A minibinder for a Bdellovibrio HPt domain

The surface this binder covers, on an HPt domain-containing protein from Bdellovibrio bacteriovorus, is mostly helical. Hydrophobic side chains run from a loop onto the neighbouring helices, with acidic residues alongside. The binder is a helical miniprotein of 63 residues. Every structure and every shift in binding described here comes from a computer model that judges predicted interfaces, and none is measured.

Target sequence: MTKTEEKIRRLCPEVVASGLDPVFLSQMLDTRFLGNFSLFSAAADIFLYEYAEELEELQNLIENLDRKKAFAAAHKIKGAISNFHRPDVAETARILEIHTDDWSHEQLKAQFAVLQVQIQEFAFELKILMRSFEEIQDLP

Starting binder sequence: MDEIKKALERQLGFIRKLGKEDRNRALTLVKDAWQDYAKQAGLSKEEIKFIQDRLDEVKKMEN

Predicted structure:
Amino acid sequence: MTKTEEKIRRLCPEVVASGLDPVFLSQMLDTRFLGNFSLFSAAADIFLYEYAEELEELQNLIENLDRKKAFAAAHKIKGAISNFHRPDVAETARILEIHTDDWSHEQLKAQFAVLQVQIQEFAFELKILMRSFEEIQDLP
Amino acid sequence: MDEIKKALERQLGFIRKLGKEDRNRALTLVKDAWQDYAKQAGLSKEEIKFIQDRLDEVKKMEN
């Protein structure tokens, strides 16, 4: 058990209670954020501020079938997710990105719906993690 | 150290993809977080200077 995993289990019991995997979360923190909650929280805060608008933009581009702009918007979302070691969500975004030019309107809308759910679930997980970190920061 | 440089540049790479106004807000958040990490980890003066100089360099590019 790593030091980061021990910290999550000891100091962030809400993470485990919410069904999140402390092993996976510790690996993300260690590989991307030097095992540091403050570095993670900064990146998460930036993502949580931006993600809803980025999803809305991509949704509108798909609805209007603006394939070139949809490609760029999907690429941006893929990049943002890749910072957090979520290969499942990043793959959904990548598949949408590479098919903006050759899928039907219905196929693009279906893939976006999957991506939207995945990102909303990820954002909820991030909010849990950030709240747990803030509670630790508030304790003397 | 090489791990500090990698982590910082990863975050800066993400920030560069944001819109200009959002980059300034993100740089403030990242600067605060790195100062906090430097205290917790007991970084050397050389490491702290590298982080501060790099963040200041990127912030100047926004002006």
């Amino acid at each position: 058990m790593t030091k980061t995993e021990e910290k999550i289990r000891r100091l962030c019991p809400e993470v485990v209670a919410s069904g999140l995997d402390p092993v996976f979360l510790s690996q993300m923190l260690d590989t991307r954020f030097l095992g540091n909650f403050s570095l993670f929280s900064a990146a998460a805060d930036i993502f949580l501020y931006e993600y809803a608008e980025e999803l809305e933009e991509l949704q509108n581009l798909i609805e209007n079938l603006d394939r070139k702009k949809a490609f760029a918007a999907a690429h941006k979302i893929k990049g943002a997710i890749s910072n957090f070691h979520r290969p499942d969500v990043a793959e959904t975004a990548r598949i949408l990105e590479i098919h903006t030019d050759d899928w039907s309107h219905e196929q693009l809308k279906a893939q976006f719906a999957v991506l939207q759910v995945q990102i909303q679930e990820f954002a909820f997980e991030l909010k849990i993690l950030m709240r747990s970190f803030e509670e630790i920061q508030d304790l003397p | 150290m090489d791990e500090i440089k990698k982590a910082l540049e990863r975050q800066l790479g993400f920030i560069r993809k944001l819109g200009k106004e959002d980059r300034n807000r993100a740089l403030t958040l990242v600067k605060d977080a790195w100062q906090d990490y430097a205290k917790q980890a007991g970084l050397s003066k050389e490491e702290i200077k590298f982080i501060q100089d790099r963040l200041d360099e990127v912030k100047k590019m926004e002006n």

At the start, the binder's first helix lays Phe14 against the target's Ile46, Ala80 and Asn83, while its second brings Trp34 and Tyr37 onto the target's Leu34 and Leu39. Each design makes one change to the incumbent, the best design so far, and is compared with it.

1. What happens when R10K trades one positive side chain for another in the first helix? The change is predicted to be harmful, and the incumbent stays. The binder's Arg10 lies against target Arg32 and hydrogen-bonds to its backbone, despite their like charges. Lysine may lack the reach and flat tip for this, but the model cannot place the design reliably, so that explanation is tentative.

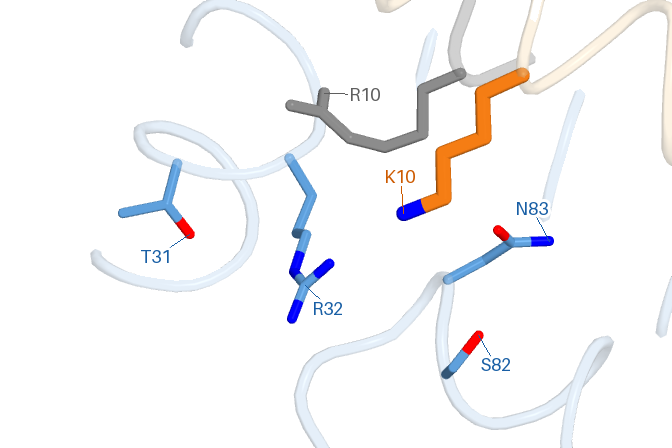
R10K is shown with the old side chain in gray, the new one in orange and target Thr31, Arg32, Ser82 and Asn83 in blue. These views use one predicted model apiece and draw its polar contacts as dashes; the text counts only contacts that most of the models share.

2. How does D22I, which removes a negative charge from the second helix, fare? It is predicted to be harmless but no real gain, so it is not kept. The binder's Asp22 sits against target Glu50, acid beside acid. Isoleucine might relieve that repulsion at some other cost, though its contacts are too uncertain to tell.

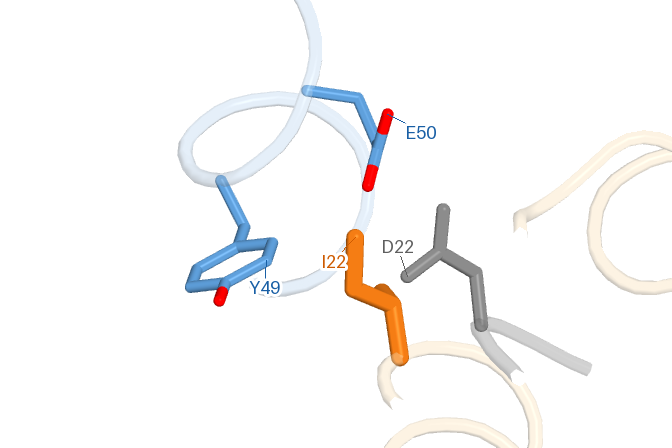
D22I is shown with target Tyr49 and Glu50.

3. Does shortening a first-helix lysine with K17S matter? It is predicted to be very helpful, and this design becomes the incumbent. Both lysine and serine only graze target Lys76, while the binder's Phe14 gains contact with target Phe47. Losing a positive charge near Lys76 may let the helix settle better, although the contacts at position 17 hardly explain so large an effect.

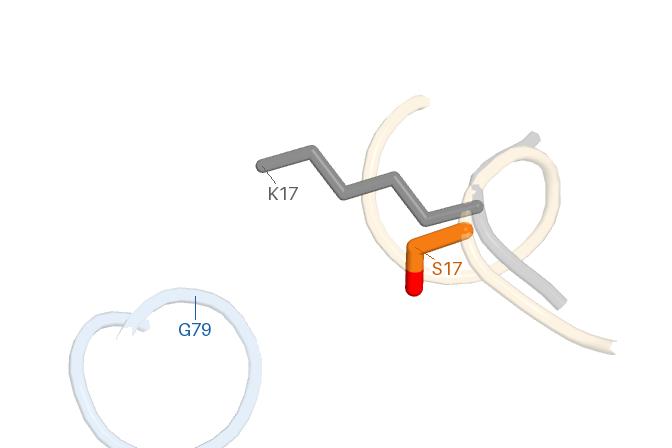
K17S is shown with target Gly79.

4. What about I4N, a polar residue near the binder's amino terminus? The prediction is that it is harmful, so Ile4 stays. Old and new side chains alike just brush target Leu34, which leaves the loss unexplained. One possibility is that asparagine supports the helix less well.

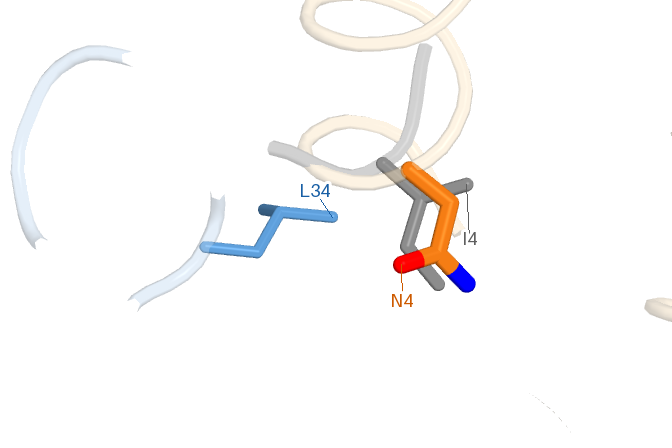
I4N appears beside target Leu34.

5. Suppose D22L puts leucine in the second helix: what follows? This is predicted to be very harmful and is dropped. Where the binder's Asp22 meets target Glu50, leucine rests on target Tyr49 instead. Removing the like charge is apparently not enough, and a hydrophobic group may be poorly suited to this acidic edge.

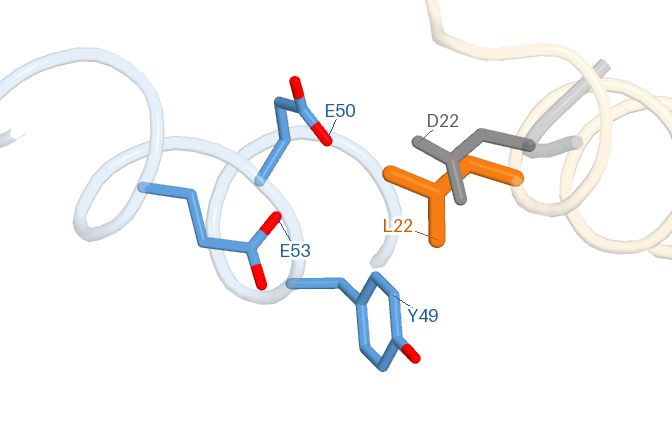
D22L is shown with target Tyr49, Glu50 and Glu53.

6. What does adding a positive charge to the first helix with Q11K do? The model predicts a very harmful effect, and Gln11 remains. This binder glutamine hydrogen-bonds to the backbone of target Leu39. Lysine could lose that bond and bring a charge into hydrophobic surroundings, but there is no dependable structure of this design to confirm it.

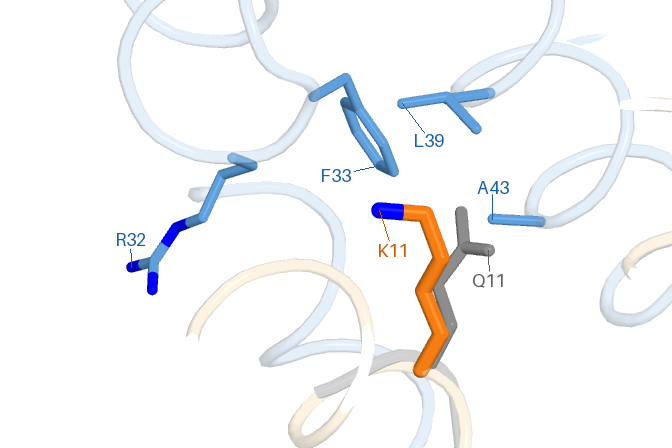
Q11K is laid onto the earlier design's pose, with target Arg32, Phe33, Leu39 and Ala43.

7. And if D22S places a small, neutral side chain at position 22? That is predicted to be helpful, and Ser22 joins Ser17 in the incumbent. Aspartate holds a negative charge next to target Glu50, whereas serine hydrogen-bonds to that residue. A repulsion seems to become an attraction, which the side chains of isoleucine and leucine cannot offer a carboxylate.

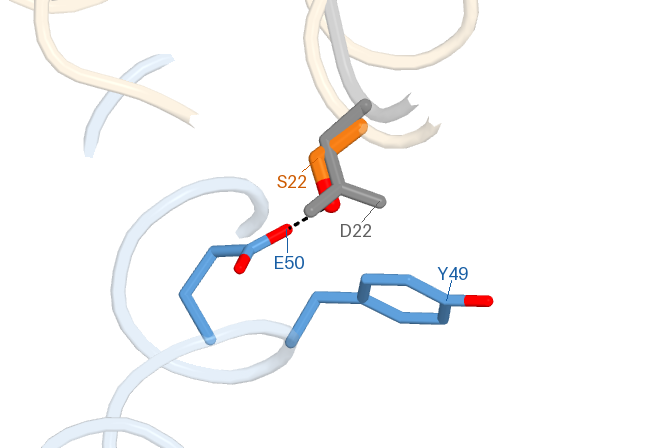
D22S appears with target Tyr49 and Glu50.

8. How does the second helix take an aromatic ring through R25Y? The change is predicted to be harmful and is set aside. The binder's Arg25 forms a salt bridge with target Asp45 and leans on target Tyr49. Tyrosine keeps the packing but gives Asp45 only a hydrogen bond. Binder Ser22 now nestles against target Glu50, and binder Gln40 bonds to target Asp138, yet these gains apparently fail to replace the charge pair.

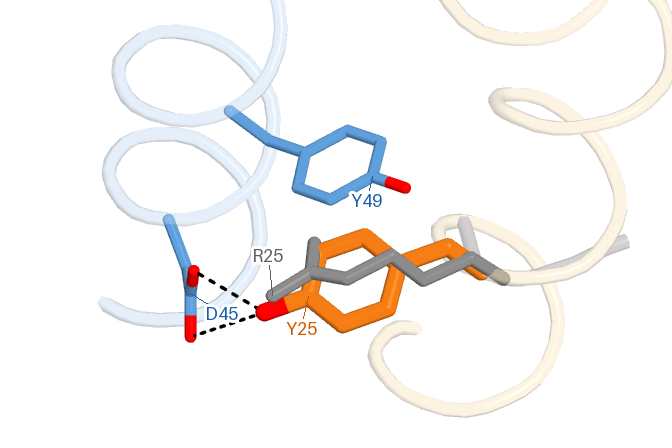
R25Y is shown with target Asp45 and Tyr49.

9. What if R25E reverses the charge there? It is predicted to be very harmful, and the incumbent stands. The bridge to target Asp45 and the contact with target Tyr49 both vanish, probably because glutamate is repelled by Asp45. Binder Leu29 also leaves Asp45, although binder Asp36 gains a hydrogen bond to target Ser38.

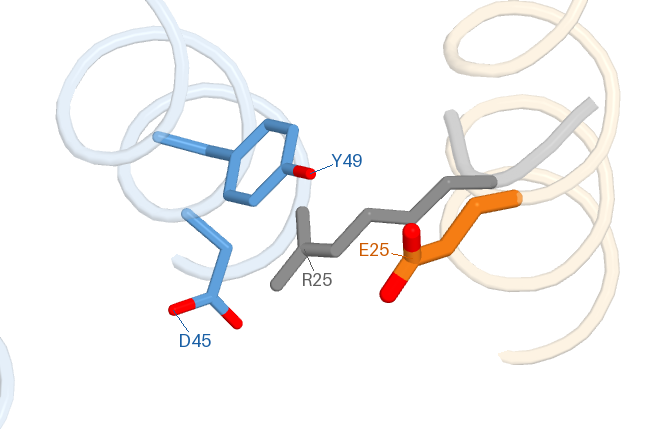
R25E appears with target Asp45 and Tyr49.

10. What comes of S22Y, which carries the hydroxyl on a larger side chain? A very harmful result is predicted, so serine stays. Tyrosine gives up the hydrogen bond to target Glu50, lies across target Tyr49 and Glu50, and bonds to target Glu53. Those contacts alone do not explain the loss, but the ring may be too bulky to fit comfortably.

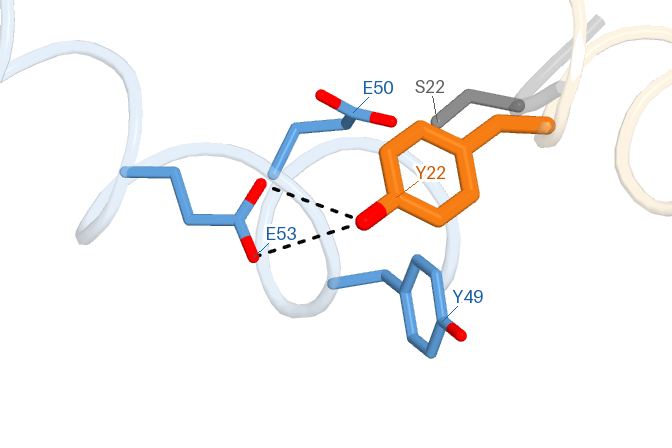
S22Y is shown with target Tyr49, Glu50 and Glu53.

11. How does R25K, which preserves the positive charge, compare? It is predicted to be harmful and is not carried forward. Lysine still touches target Tyr49 but makes no salt bridge with target Asp45, while binder Gln40 picks up a hydrogen bond to target Asp138. Arginine's length and forked tip appear to matter as well as its charge.

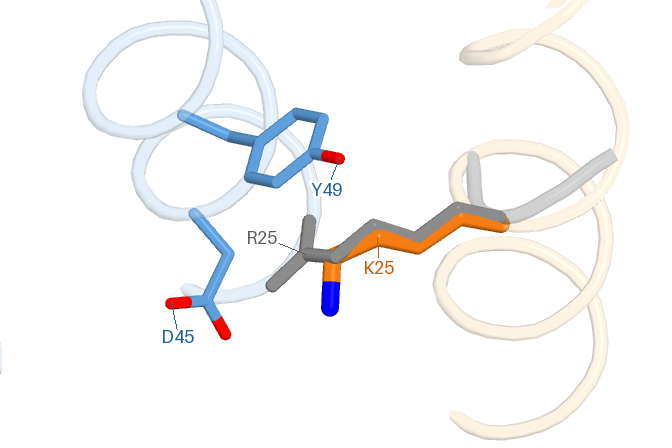
R25K is drawn with target Asp45 and Tyr49.

12. Farther along the second helix, what does D36S do? The change is predicted to be harmless, with no clear benefit, and the incumbent keeps Asp36. Aspartate makes only glancing contact with target Ser38, whereas serine hydrogen-bonds to it. Such a bond may be worth little more than the bonds to water it replaces.

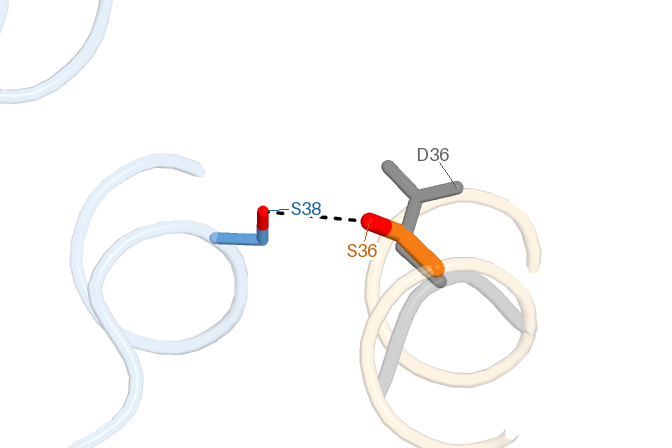
D36S appears beside target Ser38.

13. What happens when F14I swaps a first-helix ring for a branched side chain? This too is predicted to be harmless, and with no advantage it is not adopted. Binder Phe14 touches target Ala43, Ile46, Phe47, Ala80 and Asn83. Isoleucine retains only Asn83, and binder Leu18 loses target Ile46. The thinner packing does not account for the level outcome.

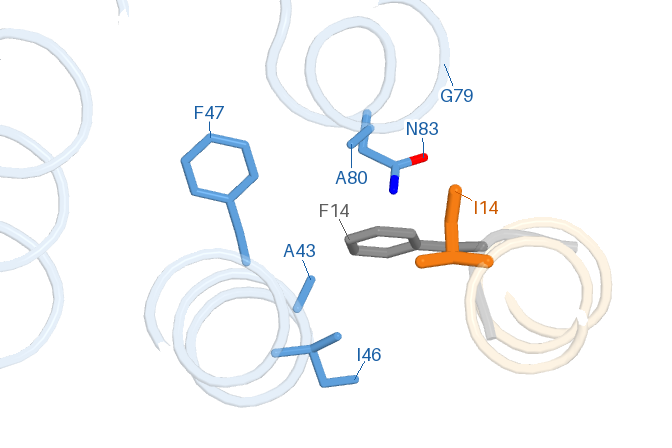
F14I is shown with target Ala43, Ile46, Phe47, Gly79, Ala80 and Asn83.

14. What does enlarging a second-helix alanine with A26F bring? It is predicted to be very harmful, so Ala26 stays. Alanine sits on target Ile46, and phenylalanine spreads to target Asp45 and Tyr49 as well. Binder Arg10 gains a bond to the backbone of target Thr31, and binder Leu29 reaches target Ala42, but binder Arg25 loses its bridge to Asp45. The ring plausibly crowds the arginine aside.

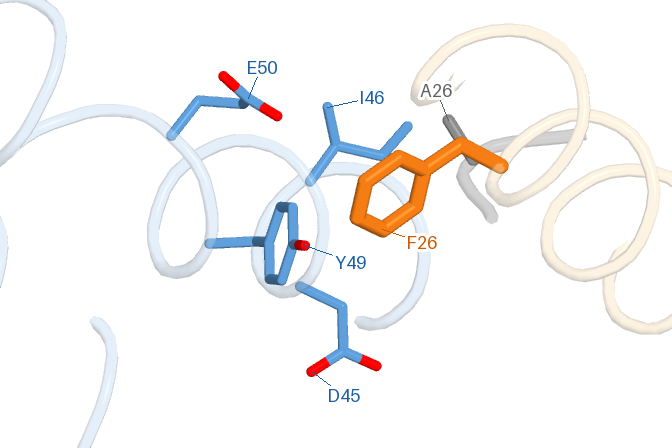
A26F is drawn with target Asp45, Ile46, Tyr49 and Glu50.

15. Where does histidine rank, in R25H? The model predicts it to be harmful, leaving Arg25 in place. Histidine, shorter and usually neutral, maintains contact with target Tyr49 without bridging to target Asp45. As with tyrosine and lysine, keeping that packing may be what makes the loss smaller than with glutamate.

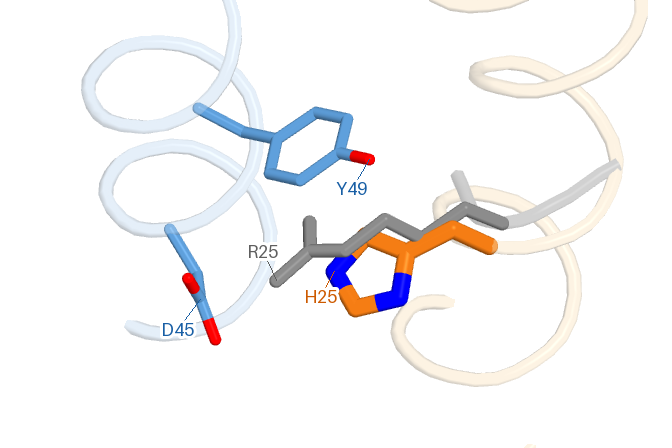
R25H is shown with target Asp45 and Tyr49.

16. What follows from trimming a second-helix ring with Y37A? This change is predicted to be very harmful and is discarded. Binder Tyr37 covers target Leu34, Asn36 and Leu39, and alanine no longer reaches Leu34. Binder Leu18 also loses target Ile46, while binder Asp36 presses on and bonds to target Ser38 but nears the like charge of target Asp138. Lost hydrophobic cover is a likely cause.

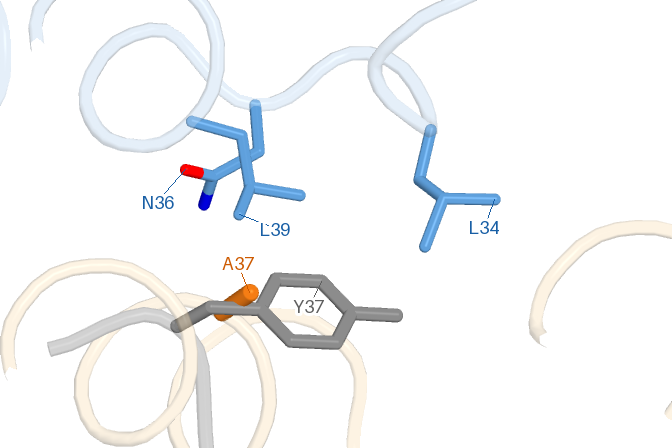
Y37A appears with target Leu34, Asn36 and Leu39.

17. What about G19K, in the loop between the first two helices? It is predicted to be helpful and enters the incumbent. Glycine has no lasting contact with the target, whereas lysine forms a salt bridge with target Glu53. A long, positive side chain seems to extend the interface along the acidic edge.

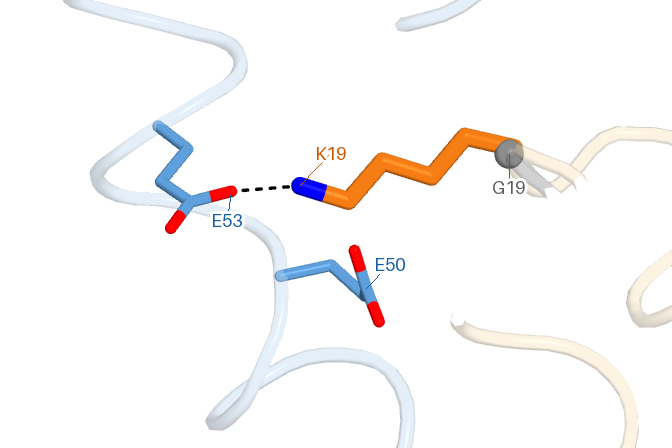
G19K is shown with target Glu50 and Glu53.

The best design overall combines K17S, G19K and D22S. It is predicted to bind far better than the start, and its interface is modelled with confidence.

Final binder sequence: MDEIKKALERQLGFIRSLKKESRNRALTLVKDAWQDYAKQAGLSKEEIKFIQDRLDEVKKMEN

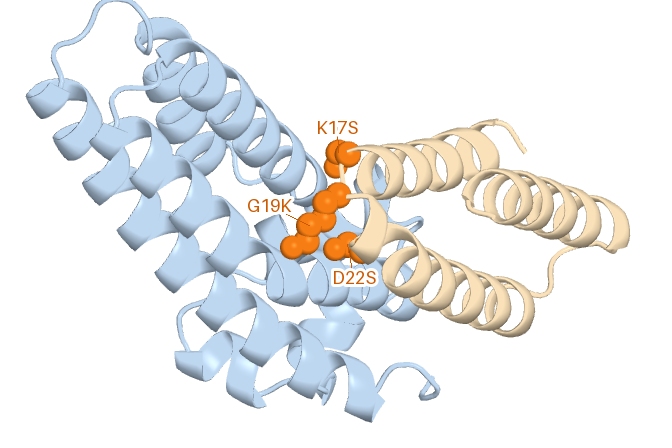
The whole final complex is shown with the target in pale blue, the binder in pale orange and the side chains that differ from the start as orange spheres.

So what does this target want from a binder? Along its acidic edge, the predictions favor positive charges and hydrogen-bond donors of suitable reach: arginine at binder position 25 for target Asp45 and Tyr49, serine at 22 for target Glu50, and lysine at 19 for target Glu53. At position 17, near target Lys76, they strongly prefer serine to lysine.

Across the rest of the surface, they favor the binder's Tyr37 over target Leu34 and Leu39, its small Ala26 against target Ile46, and its Arg10 and Gln11 bonded to the target's backbone. Isoleucine is preferred to asparagine at position 4, while position 14 accepts phenylalanine or isoleucine and position 36 aspartate or serine.

They argue most strongly against glutamate at binder position 25, leucine or tyrosine at 22, phenylalanine at 26, lysine at 11 and alanine at 37. In these predictions, matching a side chain's size and charge to its neighbours is a better guide than simply adding contacts.